Designing a minibinder against the 16S rRNA methyltransferase RsmD

The target was 16S rRNA (guanine(966)-N(2))-methyltransferase RsmD from Chloroflexota, possibly a single domain of it.

Target sequence: MEIGMLKVEPMRVIAGESKGQHIGSLKRLGARPTTQRVRSSLFAILEAVGLDGKRVVDLYAGTGTLGIEALSRGAIWADFVEASPKRCALLRQSLNTLGYSARSKVYCMKVERALKSLDKSYDFVLMDPPYTLGPIHHVLEKVGDLAKKGALVAAGHSKHHPLEARYEGIELVREHKYGDTVCSIYREGRDI

Starting binder sequence: MTEKEKRIAIKIYRMQLSQLKEDIEMSLGFIAKDPNDEDNYEELAALLKFRKRIQKKLIKVLKQ

Predicted structure:
């Protein structure tokens, strides 16, 4: 969360081929990157499943910290969904600087639109929606439409706004709490 | 602004305008598929507003 000071933790890649490199503009205009602690915990879990050769989508991408971290750790492709044209421009600059333009695409649209237009092709669906959005239950009810069979869906949220254990096509398998932030991880698993 | 900085800025703004052209084309495609979805027009409006802002920045740099 950003509190008027424009102080944001350095937006750097935590691990992988781009470890230590800057991710986009620091302390820009209402964008809040996922904290380093949350990213470390999430990616320890995703790496245990295996990121090499995997396709990822970063919904509510913002500065793209989740998708960029996935690319750095071996994902072969990352799509980014971001509704603000300004943040999309900054994200594309970051991807270009990091050498990821050929392994990524930025969709400048609302997540709800992306849910209708992107294919069921991702091994990991990542999201850390801004706290100013209302409940994201409607997104989680549809996100299985992007996920391959057995895929993981990771959603950051406030502990004061708990998510359901089950949404259409996904079931909660793990939660990690860091202060007031929770990272809930679901697995895609439709019967038959 | 130095001449080098001016050339870099022009390159960046032109690249952004090229990418925005693609974004706008995609947005128009969604409107064509579902012309009654009013949220699509908000997204297009945001893209057009940002394009105008970048166009103004580019013109300002070209004039020095």
């Amino acid at each position: 969360m950003e509190i008027g000071m424009l102080k944001v933790e350095p937006m750097r890649v935590i691990a992988g081929e781009s470890k230590g490199q800057h991710i986009g503009s620091l302390k820009r205009l209402g964008a809040r990157p996922t904290t380093q602690r949350v990213r470390s915990s999430l990616f320890a879990i995703l790496e245990a499943v295996g990121l090499d050769g995997k396709r990822v989508v970063d919904l509510y991408a913002g500065t793209g910290t989740l998708g960029i971290e996935a690319l750095s750790r071996g994902a072969i492709w990352a799509d980014f969904v971001e509704a603000s044209p300004k943040r999309c421009a900054l994200l594309r600059q970051s991807l270009n600087t990091l050498g990821y333009s050929a392994r990524s695409k930025v969709y400048c649209m609302k997540v709800e639109r992306a849910l209708k237009s992107l294919d069921k092709s991702y091994d990991f669906v990542l999201m850390d929606p801004p706290y100013t959005l209302g409940p994201i239950h409607h997104v989680l009810e549809k996100v299985g439409d992007l996920a391959k069979k057995g895929a993981l869906v990771a959603a950051g949220h406030s502990k004061h706004h708990p998510l359901e254990a089950r949404y259409e096509g996904i079931e909660l398998v793990r939660e990690h709490k860091y202060g007031d932030t929770v990272c809930s991880i679901y697995r895609e698993g439709r019967d038959i | 602004m130095t001449e080098k900085e001016k050339r870099i800025a022009i390159k960046i703004y032109r690249m952004q305008l090229s990418q925005l052209k693609e974004d706008i084309e995609m947005s128009l495609g969604f409107i064509a598929k579902d012309p009654n979805d009013e949220d699509n027009y908000e997204e297009l409006a945001a893209l057009l507003k940002f394009r105008k802002r970048i166009q103004k920045k580019l013109i300002k740099v070209l004039k020095q």

All structures, and the effect of every mutation on binding, were computed rather than measured.

Mutant 1 combined p.Ile12Val, p.Met26Ile and p.Glu42Arg, which left the binder neither more nor less potent in the prediction. In the binder's first helix, position 12 lost a faint contact with target Gln93, and Ile26 only grazed target Met109, whereas methionine had rested against both Tyr107 and Met109. In the second helix, Arg42 gave up the salt bridge to target Lys110. These contacts appeared dispensable, but the starting design remained the running best.

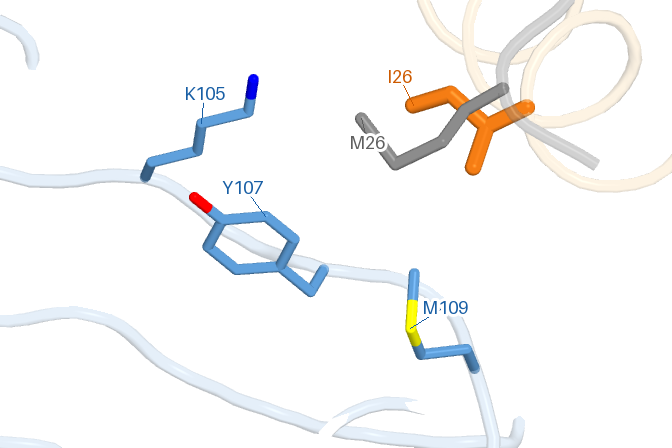
The p.Met26Ile site beside target Lys105, Tyr107 and Met109, with the old side chain gray, the new one orange and target residues blue. In every panel, a dashed line is a polar contact in that particular model; the text follows the consensus of the predictions, so the two can differ.

For mutant 2, with p.Gln19Trp, p.Asp39Tyr and p.Phe50Val, predicted binding deteriorated sharply relative to the running best. Binder Gln19 had lain against target Arg92, Asp39 had brushed Arg113, and Phe50 had covered Pro85, Lys86 and Ala89. The mutant could not be placed reliably on the target, so its contacts were unknown and no single mutation could be blamed.

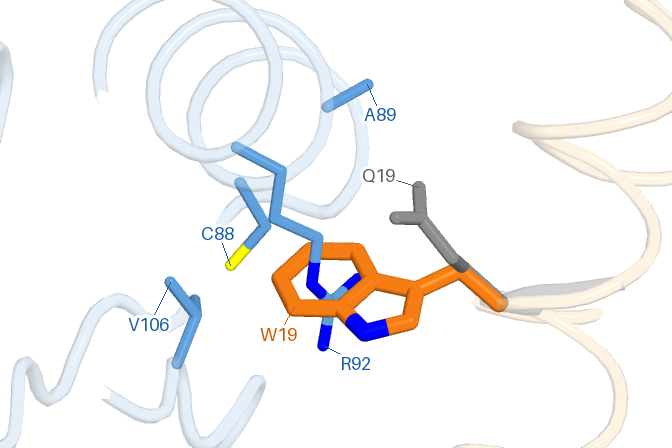
The p.Gln19Trp variant laid onto the earlier design's pose, near target Cys88, Ala89, Arg92 and Val106.

Mutant 3, p.Phe50Tyr, retained about the predicted affinity of the running best. Tyrosine lay on the same helical patch of the target as phenylalanine had: Pro85, Lys86 and Ala89. The shared aromatic ring probably did the work, and the hydroxyl brought no evident benefit.

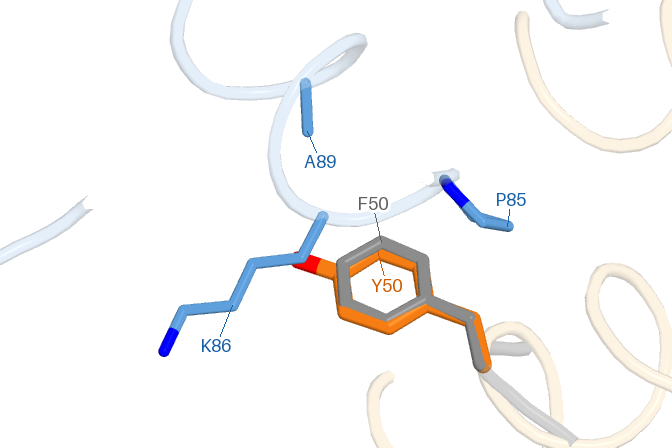
The p.Phe50Tyr site against target Pro85, Lys86 and Ala89.

In mutant 4, p.Asp37Asn, p.Asn40Phe and p.Glu43Asp were predicted to make the binder less potent. All three positions had engaged target Arg113. Neutral Asn37, in the binder's loop, lost that salt bridge and only skimmed target Lys116, while Phe40 replaced a hydrogen bond to Arg113 with packing. The shorter Asp43 kept its salt bridge but no longer reached target Met109 or Lys110, and binder Asp23 slipped off target Cys108. Weaker polar pairing around Arg113 may have contributed, though the mutations were not separated.

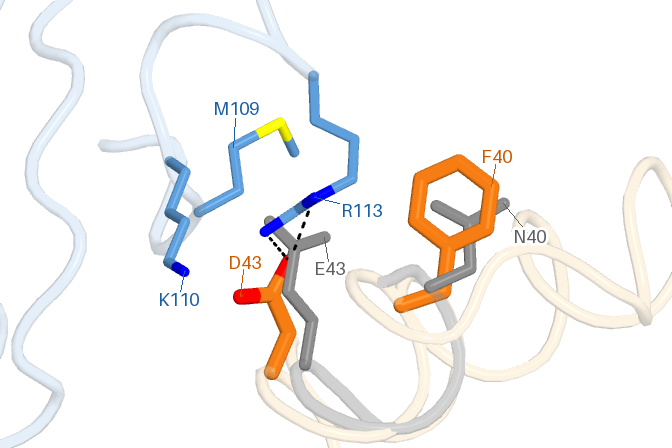
The p.Glu43Asp and p.Asn40Phe sites with target Met109, Lys110 and Arg113.

With p.Phe30Leu, p.Asn40Ile and p.Glu43Tyr in mutant 5, modelled binding fell far below the running best. No trustworthy pose emerged. The mutations removed both the ring that had sat on target Met109, Arg113 and Ser117 and the polar groups that had paired with Arg113, and either loss could have mattered.

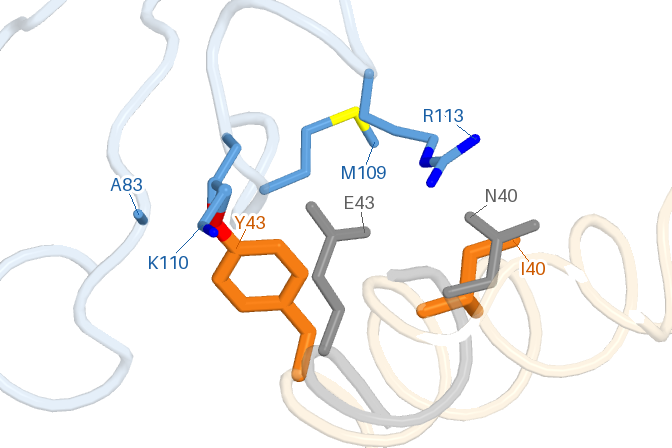
The p.Glu43Tyr and p.Asn40Ile sites with target Ala83, Met109, Lys110 and Arg113.

Mutant 6, p.Phe50Met, had greatly diminished predicted affinity. Methionine still touched target Pro85 and Lys86 but missed Ala89, and binder Asp23 again lost target Cys108. Since tyrosine was tolerated and valine belonged to a poorly faring mutant, this site seemed to need a broad, flat ring, with hydrophobicity alone being insufficient.

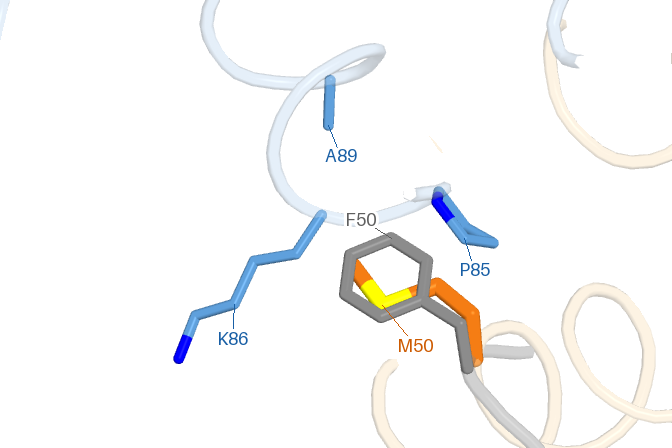
The p.Phe50Met site against target Pro85, Lys86 and Ala89.

In mutant 7, p.Leu47His left the binder about equally potent in the prediction. Leucine, in the second helix, had rested on target Pro85; histidine instead leaned on target Cys108 and hydrogen-bonded to its backbone. Meanwhile binder Asp23 lost Cys108, Glu42 lost its salt bridge to target Lys110, and Glu43 lost its hydrogen bond to the Lys110 backbone. Gains and losses may have cancelled.

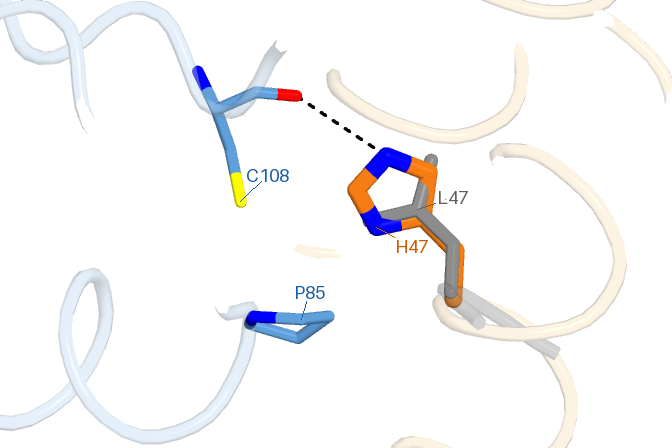
The p.Leu47His site with target Pro85 and Cys108.

For mutant 8, p.Gln16Ala, predicted binding persisted essentially unchanged. Glutamine, in the first helix, had lain against target Ala89. The binder shifted its pose, and alanine made only slight contact with target Ile3, suggesting that the glutamine had contributed little.

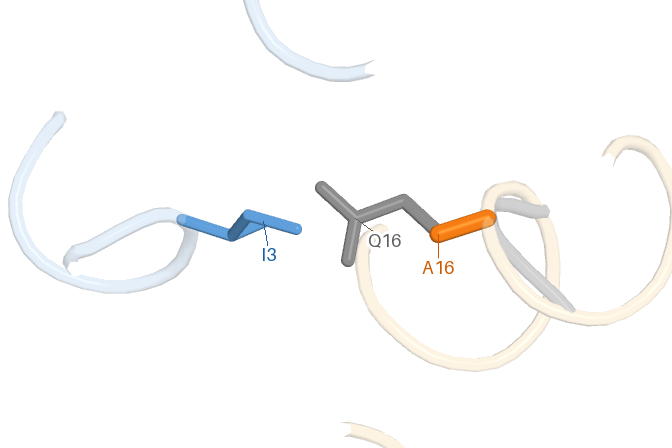
The p.Gln16Ala site near target Ile3, with the old binder laid onto the new pose.

Mutant 9 carried p.Gln16Phe, p.Asp34Glu and p.Asn40Asp, and its predicted affinity improved over the running best. The pose shifted, and Phe16 packed against target Leu6 as well as Ala89. In the binder's loop, Asp34 had held no lasting contact, but the longer Glu34 formed salt bridges with target Arg113 and Lys116. Asp40 turned a hydrogen bond to Arg113 into a salt bridge. Better charge matching and added nonpolar contact were both plausible causes, and neither was isolated. All three mutations were carried forward as the new running best.

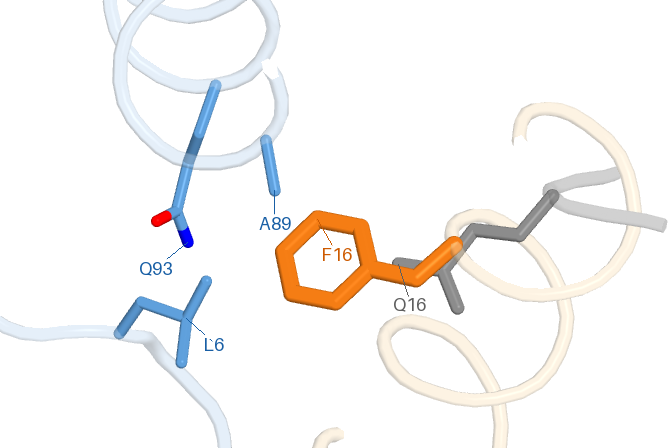
The p.Gln16Phe site with target Leu6, Ala89 and Gln93.

In mutant 10, p.Leu47Val was predicted to render the binder far less potent. Leucine had been seated on target Pro85, whereas valine scarcely reached Pro85 or Cys108. Given that histidine had been tolerated earlier, the position probably needed enough length to meet the target.

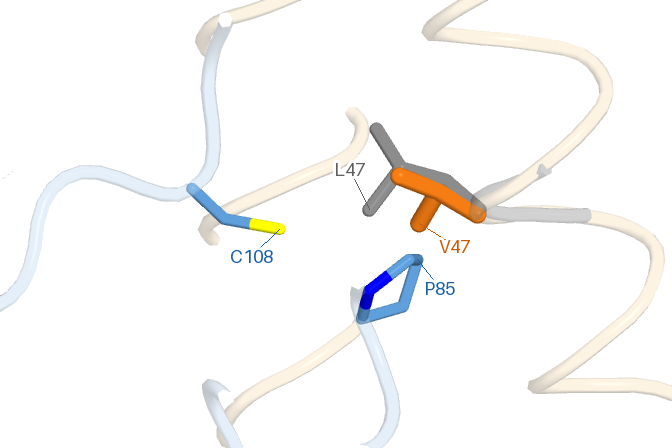
The p.Leu47Val site with target Pro85 and Cys108.

For mutant 11, with p.Ile12Val, p.Asp23Glu and p.Phe30His, computed binding deteriorated severely. In the running best, binder Ile12 touched target Met5, Asp23 paired with Arg92, and Phe30 covered Met109, Arg113 and Ser117. The mutant's placement was too uncertain to show new contacts. Because p.Ile12Val had appeared in a neutral mutant, suspicion fell more on the other two mutations.

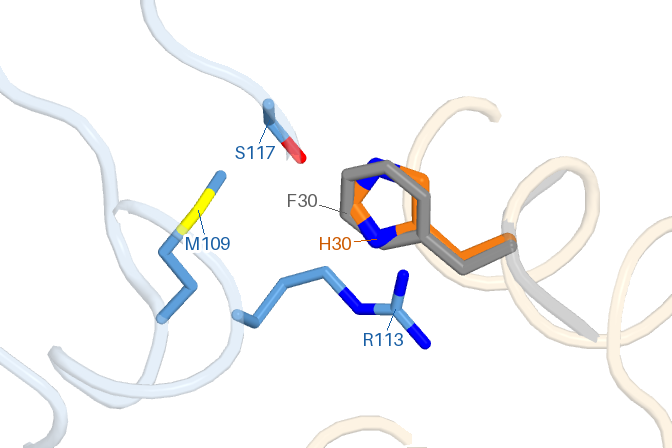
The p.Phe30His site with target Met109, Arg113 and Ser117.

Mutant 12, with p.Asp37Gly, p.Lys57Met and p.Gln64Ile, had lower predicted affinity than the running best. Gly37 lost the aspartate's salt bridges to target Arg113 and Lys116, and binder Glu34 lost its own as well. Met57 gained contact with target Gly4, and binder Arg53 left the like-charged target Lys86 for Met5. Position 64 had no stable contact before or after. Losing the loop's charge pairs, perhaps helped along by glycine's flexibility, seemed to outweigh the new packing.

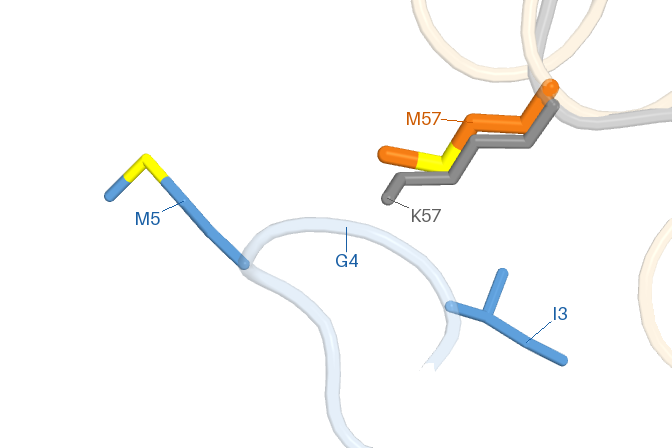
The p.Lys57Met site near target Ile3, Gly4 and Met5.

In mutant 13, p.Glu43Ile made the binder more potent in the prediction. Glutamate had lain against target Met109 and Lys110 and hydrogen-bonded to the Lys110 backbone, but in the running best it no longer paired with Arg113. Isoleucine packed against target Ala83 and Lys110. Binder Asp39 also settled onto Lys110, while Phe16 lost target Leu6. With other acids serving Arg113, a compact nonpolar side chain may have fitted here better than a charged one or the bulky tyrosine tried earlier. This mutant became the running best.

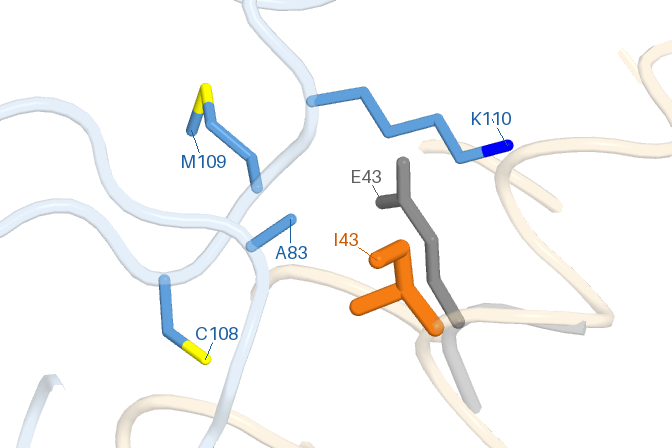
The p.Glu43Ile site with target Ala83, Cys108, Met109 and Lys110.

With p.Phe30Asp in mutant 14, predicted binding dropped steeply. Aspartate touched only target Arg113, without a salt bridge, and gave up the ring's contacts with Met109 and Ser117. An acid near the basic patch was therefore not enough. The site appeared to need a large nonpolar ring, consistent with the earlier mutants carrying leucine or histidine there.

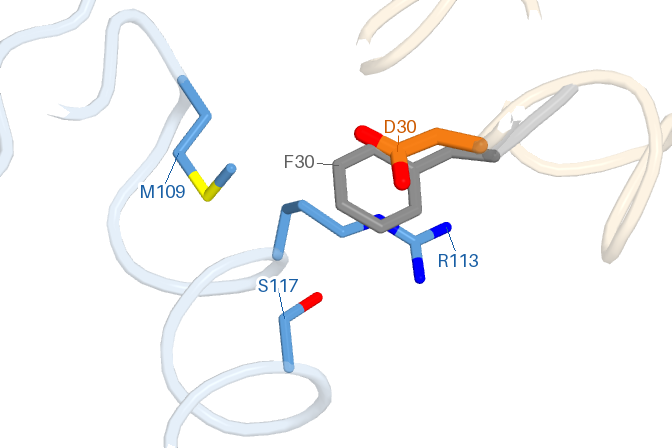
The p.Phe30Asp site against target Met109, Arg113 and Ser117.

Mutant 15, p.Arg53Lys, kept roughly the same predicted affinity. Arginine, in the second helix, had made no persistent contact, and lysine sat near the like-charged target Lys86 at no apparent cost. The mutation was not kept.

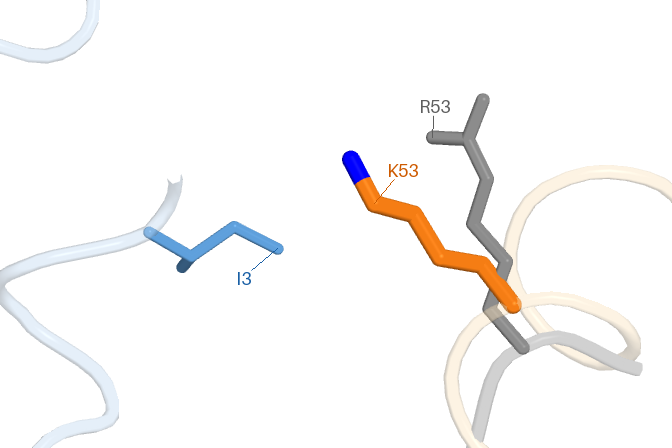
The p.Arg53Lys site, shown with target Ile3.

The best design overall was mutant 13, carrying p.Gln16Phe, p.Asp34Glu, p.Asn40Asp and p.Glu43Ile. Its interface was modelled with confidence, and it was predicted to bind far better than the starting design.

Final binder sequence: MTEKEKRIAIKIYRMFLSQLKEDIEMSLGFIAKEPNDEDDYEILAALLKFRKRIQKKLIKVLKQ

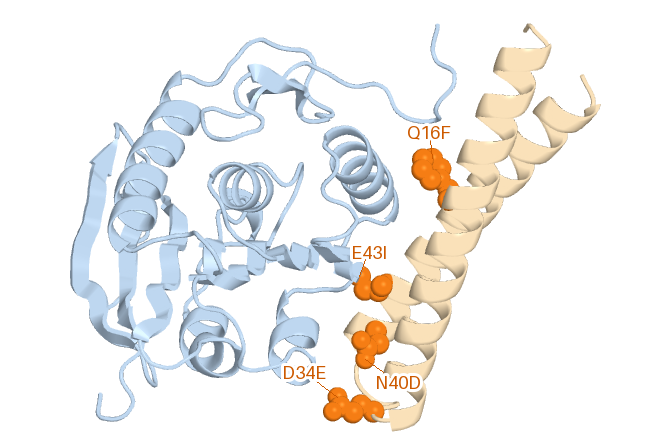
The whole final complex, with the target pale blue, the binder pale orange and the side chains that differ from the start as orange spheres.

The predictions favored a binder that combined aromatic packing with acidic partners for the target's basic residues. Binder position 30 did best with phenylalanine over target Met109, Arg113 and Ser117, and position 50 with phenylalanine or tyrosine over Pro85, Lys86 and Ala89. Position 47 needed the reach of leucine or histidine, and position 43 preferred isoleucine against target Ala83 and Lys110. Acids at binder positions 34, 37 and 40 facing target Arg113 and Lys116 were also favored, as was Phe16 on target Ala89, though only on evidence from combined mutations. Binder Asp23 paired with target Arg92 but was never tested alone. The predictions argued against losing the rings at 30 or 50, shortening 47, or removing the loop's acid at 37.